The target was a DUF302 domain-containing protein from Candidatus Moranbacteria.

Target sequence: METTNYGFSKVVSLPFAEAIAKVKEVLALEGFGQLTEIDVQTKMKEKVGADMEPYVILGMCNPSLAYQALQIETEIGLLLPCNVIVYEKDGIVRIAVQKPSLMSRVVGKEALKPVVDEAEIRMLEAMENIE

Starting nanobody (VHH), numbered sequentially along the chain: QVQLQESGGGLVQAGGSLRLSCAASGTISSNNFEGWYRQAPGKERELVASITSYGITYYADSVKGRFTISRDNAKNTVYLQMNSLKPEDTAVYYCAVLDFPSRGSFSYKDYWGQGTQVTVSS

The two are predicted to dock like this:
């Protein structure tokens, strides 16, 4: 699992379409629901005329944790939902997830930390169940 | 259907304590948000304390350090322990549950108690 300041990612052994279905499945077991889906490959072809490899953005959110976060900071919705991406590059399929813990640091409210840390723990647990 | 039964309100002198209870009938899912709200005359309803199914609590600044929210899962009951009460805490207190019964969905059901009066005399 690779980590940056804003996300963590892994190579997966599943084909692109199966990786999308798998990540939705494992996140649902941890209480995350899908709010949005953006097929970036198709949008780039349609709107820009550009060819690119498969790339999808999924907006995923745990509703009870998100509701609590919104009660702590109304404008945290600018940073929601937690985006998950699935993409293929040079024949390799990757899944990457946003780090929820960055939200408390960016917003600067300590009360958010327990909420976003719980979300991050559950997203990491889901990612561990993808081969 | 979930029904919420509040109890524990009443009249108390400043500096005193009360414990509010919110007993739920029926089944609440494993993903939920439970909160205590209050509304004083002429004011908007405000969240006072909350607890999620993950056990994470939150308190409004005005009550932090004085109020404690807790849950007894065996009794399907949420409590609000209110210590060091002030006249400014005088309000109708409501318990609420937001239940997210479908995994991976924002579909929810909300349930509200009828409210219980808390009056703190100086």

All structures and effects on binding were computed from predictions of the interface, and none was measured.

## Variant 1: S50H

The S50H variant was predicted to interact far more weakly than the starting design. Ser50, in the binder's CDR2, had formed a hydrogen bond with target Gln68, whereas histidine left no reliably modelled complex. The bulkier ring probably could not fit where the small hydroxyl had reached its partner.

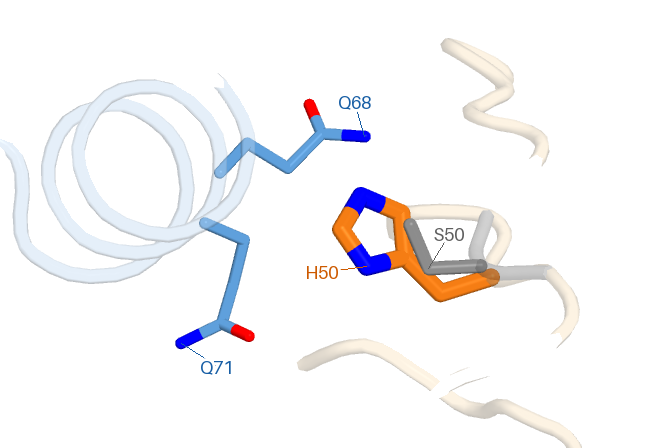
S50H beside target Gln68 and Gln71, with the old side chain in gray, the new one in orange and target residues in blue. In every panel, a dashed line is a polar contact in that particular model; the text goes by what most predictions agree on, which may be fewer bonds.

## Variant 2: G104R

Introducing G104R into the starting design sharply decreased its predicted affinity. Gly104 in CDR3 had only grazed target Ala28, Phe32, Gly33 and Gln34, and with arginine the binder could not be placed with confidence. Glycine's small size or backbone freedom may have mattered more than its contacts.

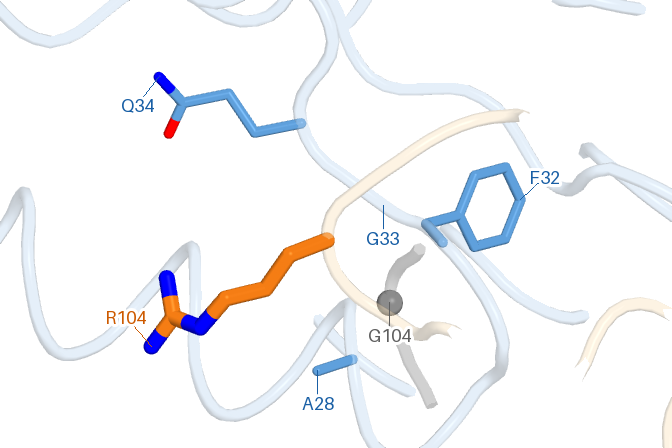
G104R laid onto the earlier design's pose, near target Ala28, Phe32, Gly33 and Gln34.

## Variant 3: G104Y

With G104Y, the modelled grip on the target loosened relative to the starting design. Tyrosine packed against target Gly33, while binder Arg103 gained contact with target Phe32 and Gly33, and binder Phe100 with target Tyr67. However, binder Asn31 lost its hydrogen bond to target Asn62, suggesting that accommodating the ring cost more than the extra packing returned.

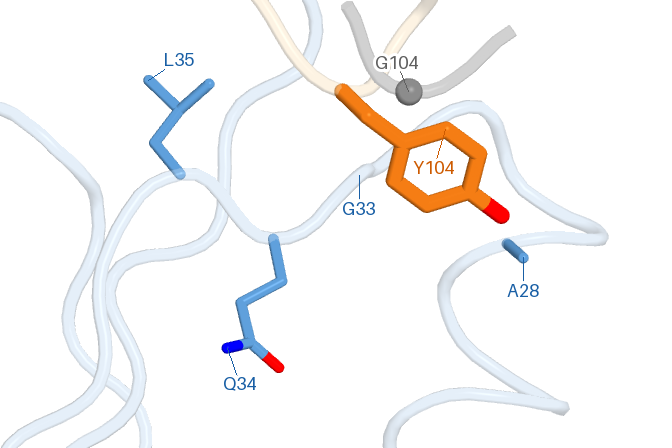
G104Y near target Ala28, Gly33, Gln34 and Leu35, with the old binder laid onto the new pose.

## Variant 4: F100W

F100W was predicted to favor complex formation, and this variant replaced the starting design as the current lead. Like phenylalanine, the CDR3 tryptophan rested against target Pro63 and Ser64. New packing appeared between binder Tyr58 and target Gln68, and between binder Phe106 and target Gln34. The broader ring may have covered the proline better and seated the binder more closely.

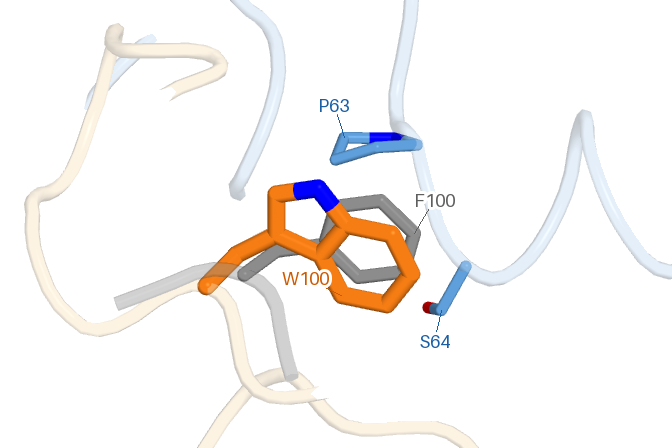
F100W with target Pro63 and Ser64.

## Variant 5: F106V

The computed interaction of the F106V variant lost much of the current lead's strength. Phe106 in CDR3 had spanned target Gly33, Gln34, Leu35, Cys61 and Pro63, and no dependable binding arrangement emerged with valine. Although also hydrophobic, valine was probably too short to cover this patch.

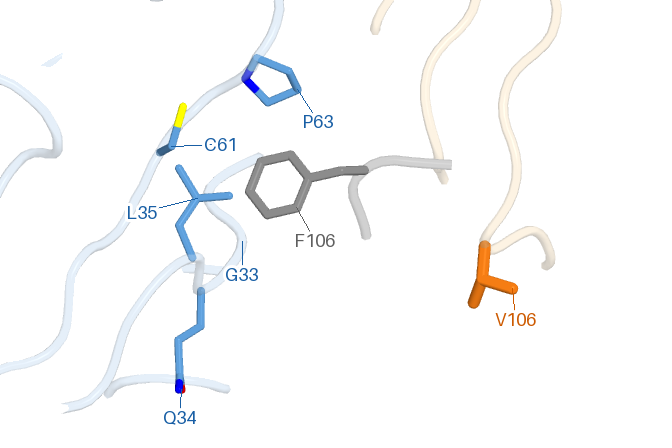
F106V laid onto the earlier design's pose, with target Gly33, Gln34, Leu35, Cys61 and Pro63.

## Variant 6: I56L

Introducing I56L lowered the expected affinity below that of the current lead. This CDR2 residue kept its backbone hydrogen bond to target Gln68 and its packing against target Pro114, Val115 and Glu118. The contacts therefore did not explain the loss, although the site may prefer a side chain that branches next to the backbone.

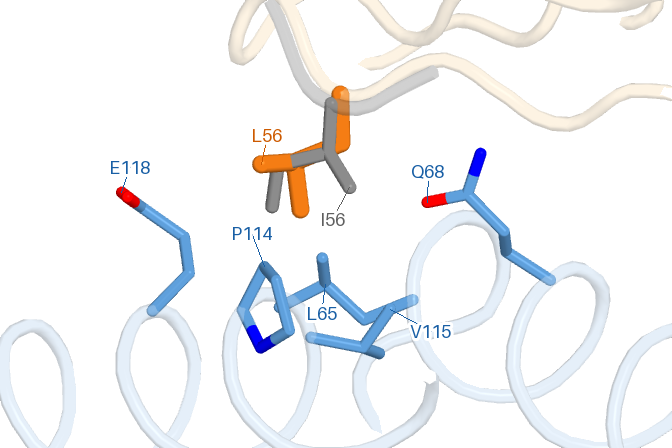
I56L among target Leu65, Gln68, Pro114, Val115 and Glu118.

## Variant 7: I56M and G104P

With I56M and G104P together, the predicted grip became far looser than the current lead's. Binder Ile56 had lain against the target helix bearing Val115, and binder Gly104 close to target Gly33, but the new complex could not be modelled reliably. Proline may have distorted CDR3, or flexible methionine may have fitted poorly; their effects could not be separated.

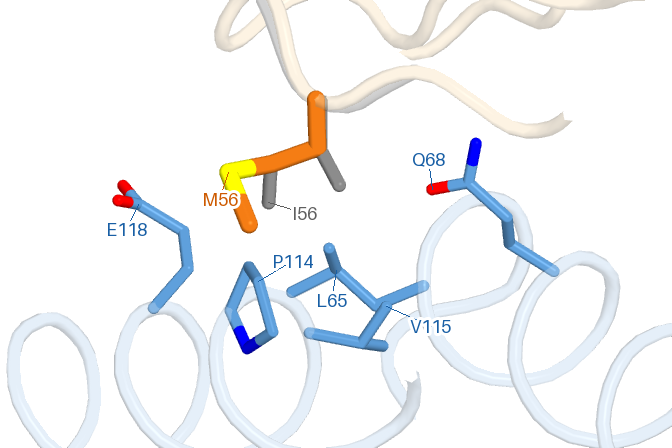
I56M laid onto the earlier design's pose, near target Gln68, Pro114, Val115 and Glu118.

## Variant 8: I56T

I56T favored complex formation in the prediction and joined F100W in the current lead. Threonine retained the backbone hydrogen bond to target Gln68 and the packing against target Pro114, Val115 and Glu118, and added a side-chain hydrogen bond to the same glutamine. Branched like isoleucine, it probably preserved the fit while supplying a hydroxyl suited to this partly polar site.

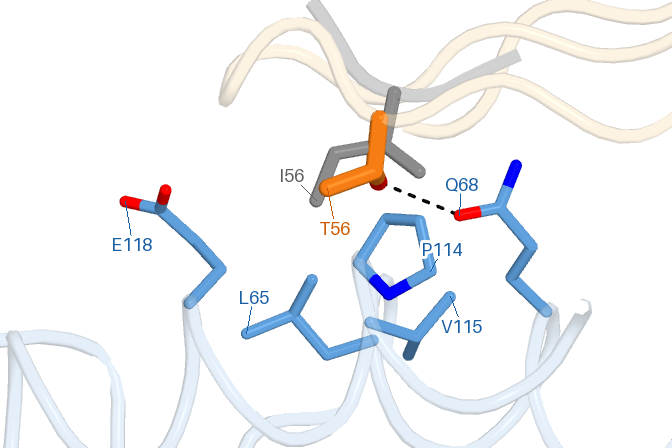
I56T among target Leu65, Gln68, Pro114, Val115 and Glu118.

## Variant 9: W100F

The W100F reversion gave a far weaker modelled interaction than the current lead. Phenylalanine still met target Pro63 and Ser64, but binder Thr52 lost its packing against target Ser64, as did binder Phe106 against target Gly33 and Gln34. This supported the inference that tryptophan helped seat other parts of the binder.

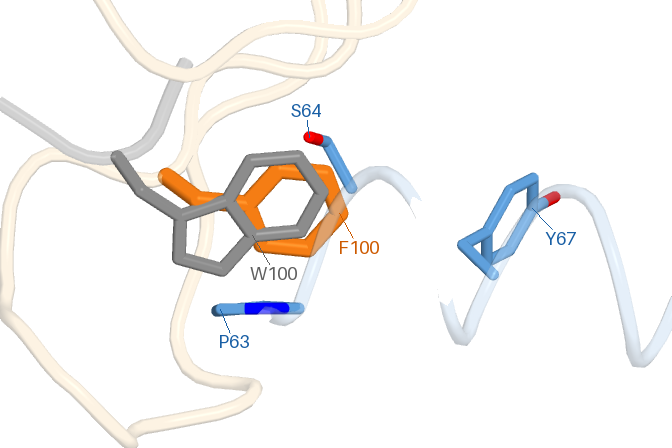
W100F with target Pro63, Ser64 and Tyr67.

## Variant 10: Y58N

Introducing Y58N into the current lead greatly reduced its computed affinity. Tyr58 in CDR2 had leaned on target Gln68 and Ile72, and asparagine left the binder's placement uncertain. A short polar amide was probably a poor substitute for an aromatic ring against the nonpolar isoleucine.

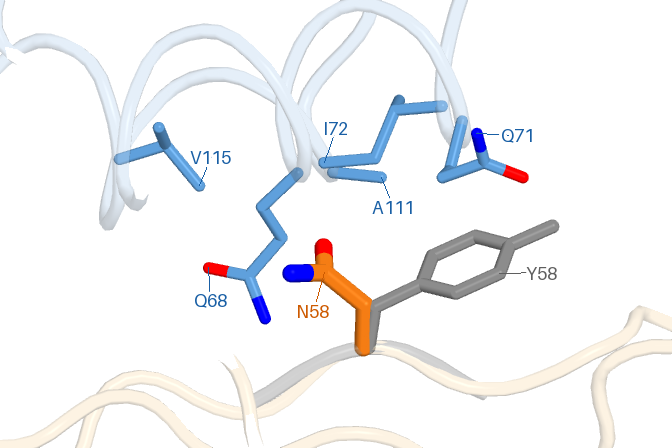
Y58N laid onto the earlier design's pose, with target Gln68, Gln71, Ile72, Ala111 and Val115.

## Variant 11: N32Y and K109E

With N32Y and K109E, the predicted grip tightened, and both changes were carried into the current lead. Residue 32 in CDR1 only brushed target Ser64 before and after, and residue 109 in CDR3 made no consistent target contact in either form. Binder Thr52 also lost its packing against target Ser64. The contacts did not account for the gain, and neither change could be credited alone.

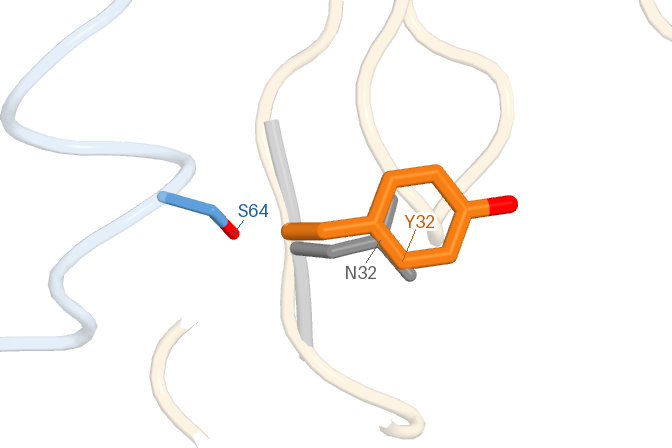
N32Y near target Ser64.

## Variant 12: T52K

T52K was predicted to strongly disfavor complex formation relative to the current lead. Thr52 in CDR2 had sat against target Gln68, and lysine yielded no trustworthy model of the complex. A long, charged side chain probably lacked room so close to the target helix.

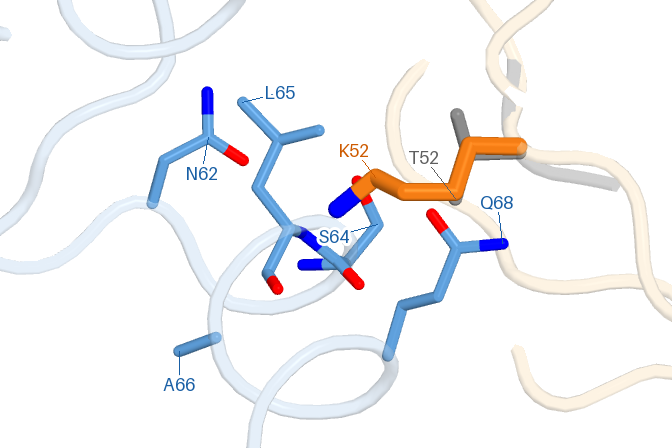
T52K laid onto the earlier design's pose, near target Asn62, Ser64, Leu65 and Gln68.

## Variant 13: L98V

The L98V variant kept about the same predicted binding strength as the current lead and was not carried forward. Both leucine and valine at this CDR3 position packed against target Tyr67, so the smaller aliphatic side chain appeared sufficient.

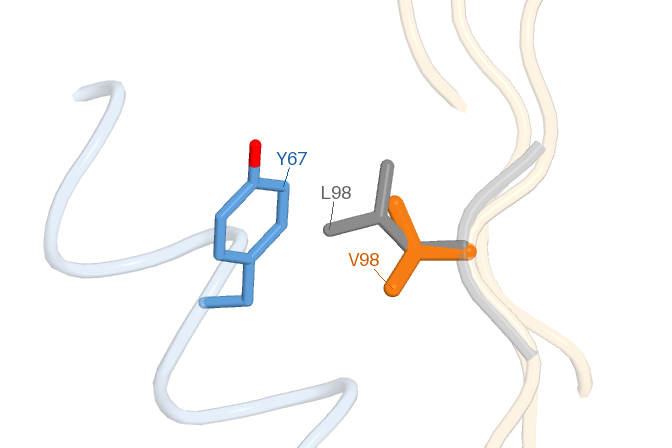
L98V beside target Tyr67.

## Variant 14: Y32D

Introducing Y32D into the current lead caused a large drop in expected affinity. Binder residue 32 lost its light contact with target Ser64, and neighboring binder Asn31 lost its hydrogen bond to target Asn62. Aspartate may have shifted CDR1 in a way that uncharged asparagine and tyrosine did not. The same bond had disappeared with G104Y.

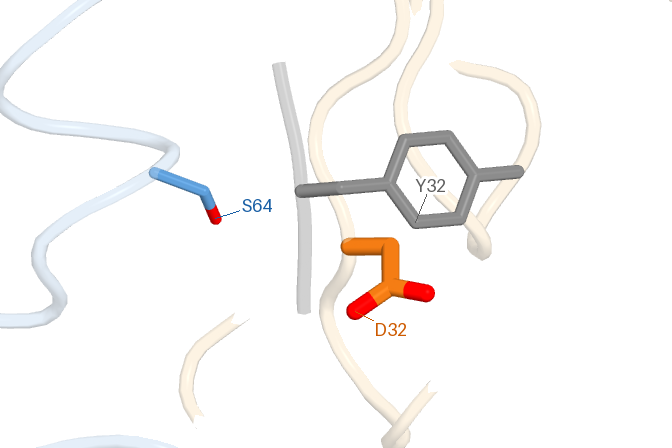
Y32D near target Ser64.

## Variant 15: F33H

The modelled grip of the F33H variant was much looser than the current lead's. Phe33 in CDR1 had packed against target Tyr67 and Gln68, whereas histidine gave no convincing bound structure. Its smaller, more polar ring probably could not replace that nonpolar surface.

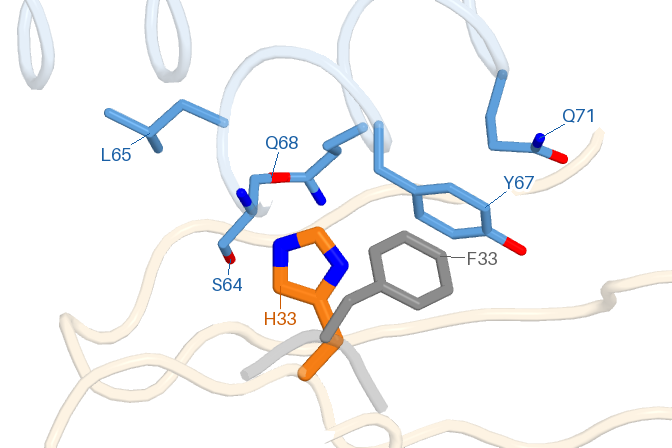
F33H with target Ser64, Leu65, Tyr67, Gln68 and Gln71.

## Variant 16: Y54D

Y54D was computed to disfavor complex formation heavily compared with the current lead. Tyr54 in CDR2 had hydrogen-bonded to target Asn62 and packed against target Asn62, Leu65, Glu118 and Arg122. With aspartate, no binding mode was reliably predicted. Removing the ring probably sacrificed this packing, and the negative charge may have repelled target Glu118.

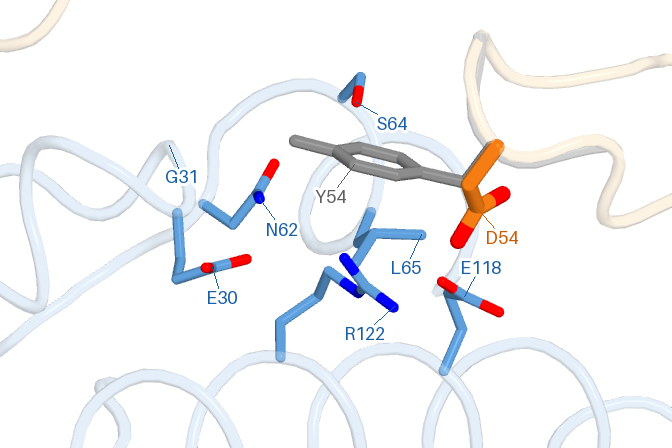
Y54D laid onto the earlier design's pose, near target Asn62, Leu65, Glu118 and Arg122.

## Final design and target preferences

The best design was variant 11, which carried N32Y, I56T, F100W and K109E. It was predicted to bind far better than the starting design, with a confidently modelled interface.

Final sequence: QVQLQESGGGLVQAGGSLRLSCAASGTISSNYFEGWYRQAPGKERELVASITSYGTTYYADSVKGRFTISRDNAKNTVYLQMNSLKPEDTAVYYCAVLDWPSRGSFSYEDYWGQGTQVTVSS

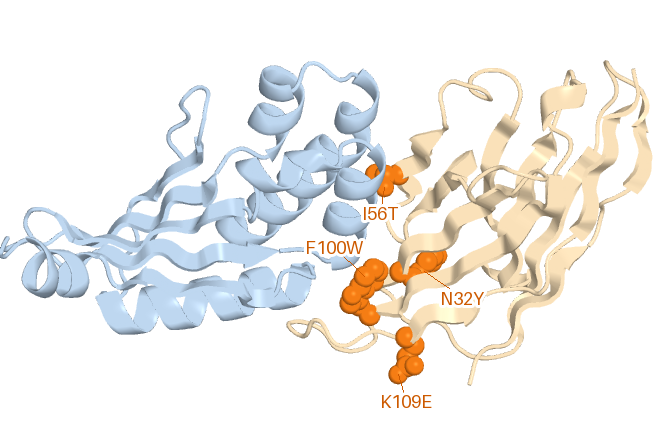
The final complex, with the target in pale blue, the binder in pale orange and side chains that differ from the start as orange spheres.

The predictions favored compact binder residues around target Gln68: hydrogen-bonding hydroxyls at Ser50 and Thr56, with Thr52 packed alongside. They also favored large aromatic side chains in the binder, with Phe33 on target Tyr67, Tyr54 between target Leu65 and Glu118, Tyr58 on target Ile72, Trp100 on target Pro63, and Phe106 across the patch around target Leu35. Binder position 104 did best as glycine, and position 98 accepted leucine or valine. Binder Tyr32 and Glu109 were favored as a pair, for reasons the contacts left unclear.

The predictions argued against bulky replacements at binder positions 50, 52 and 104, leucine at 56, and smaller or more polar substitutes for the interface aromatics. They also disfavored aspartate at 32, and suggested preserving the hydrogen bond from binder Asn31 to target Asn62.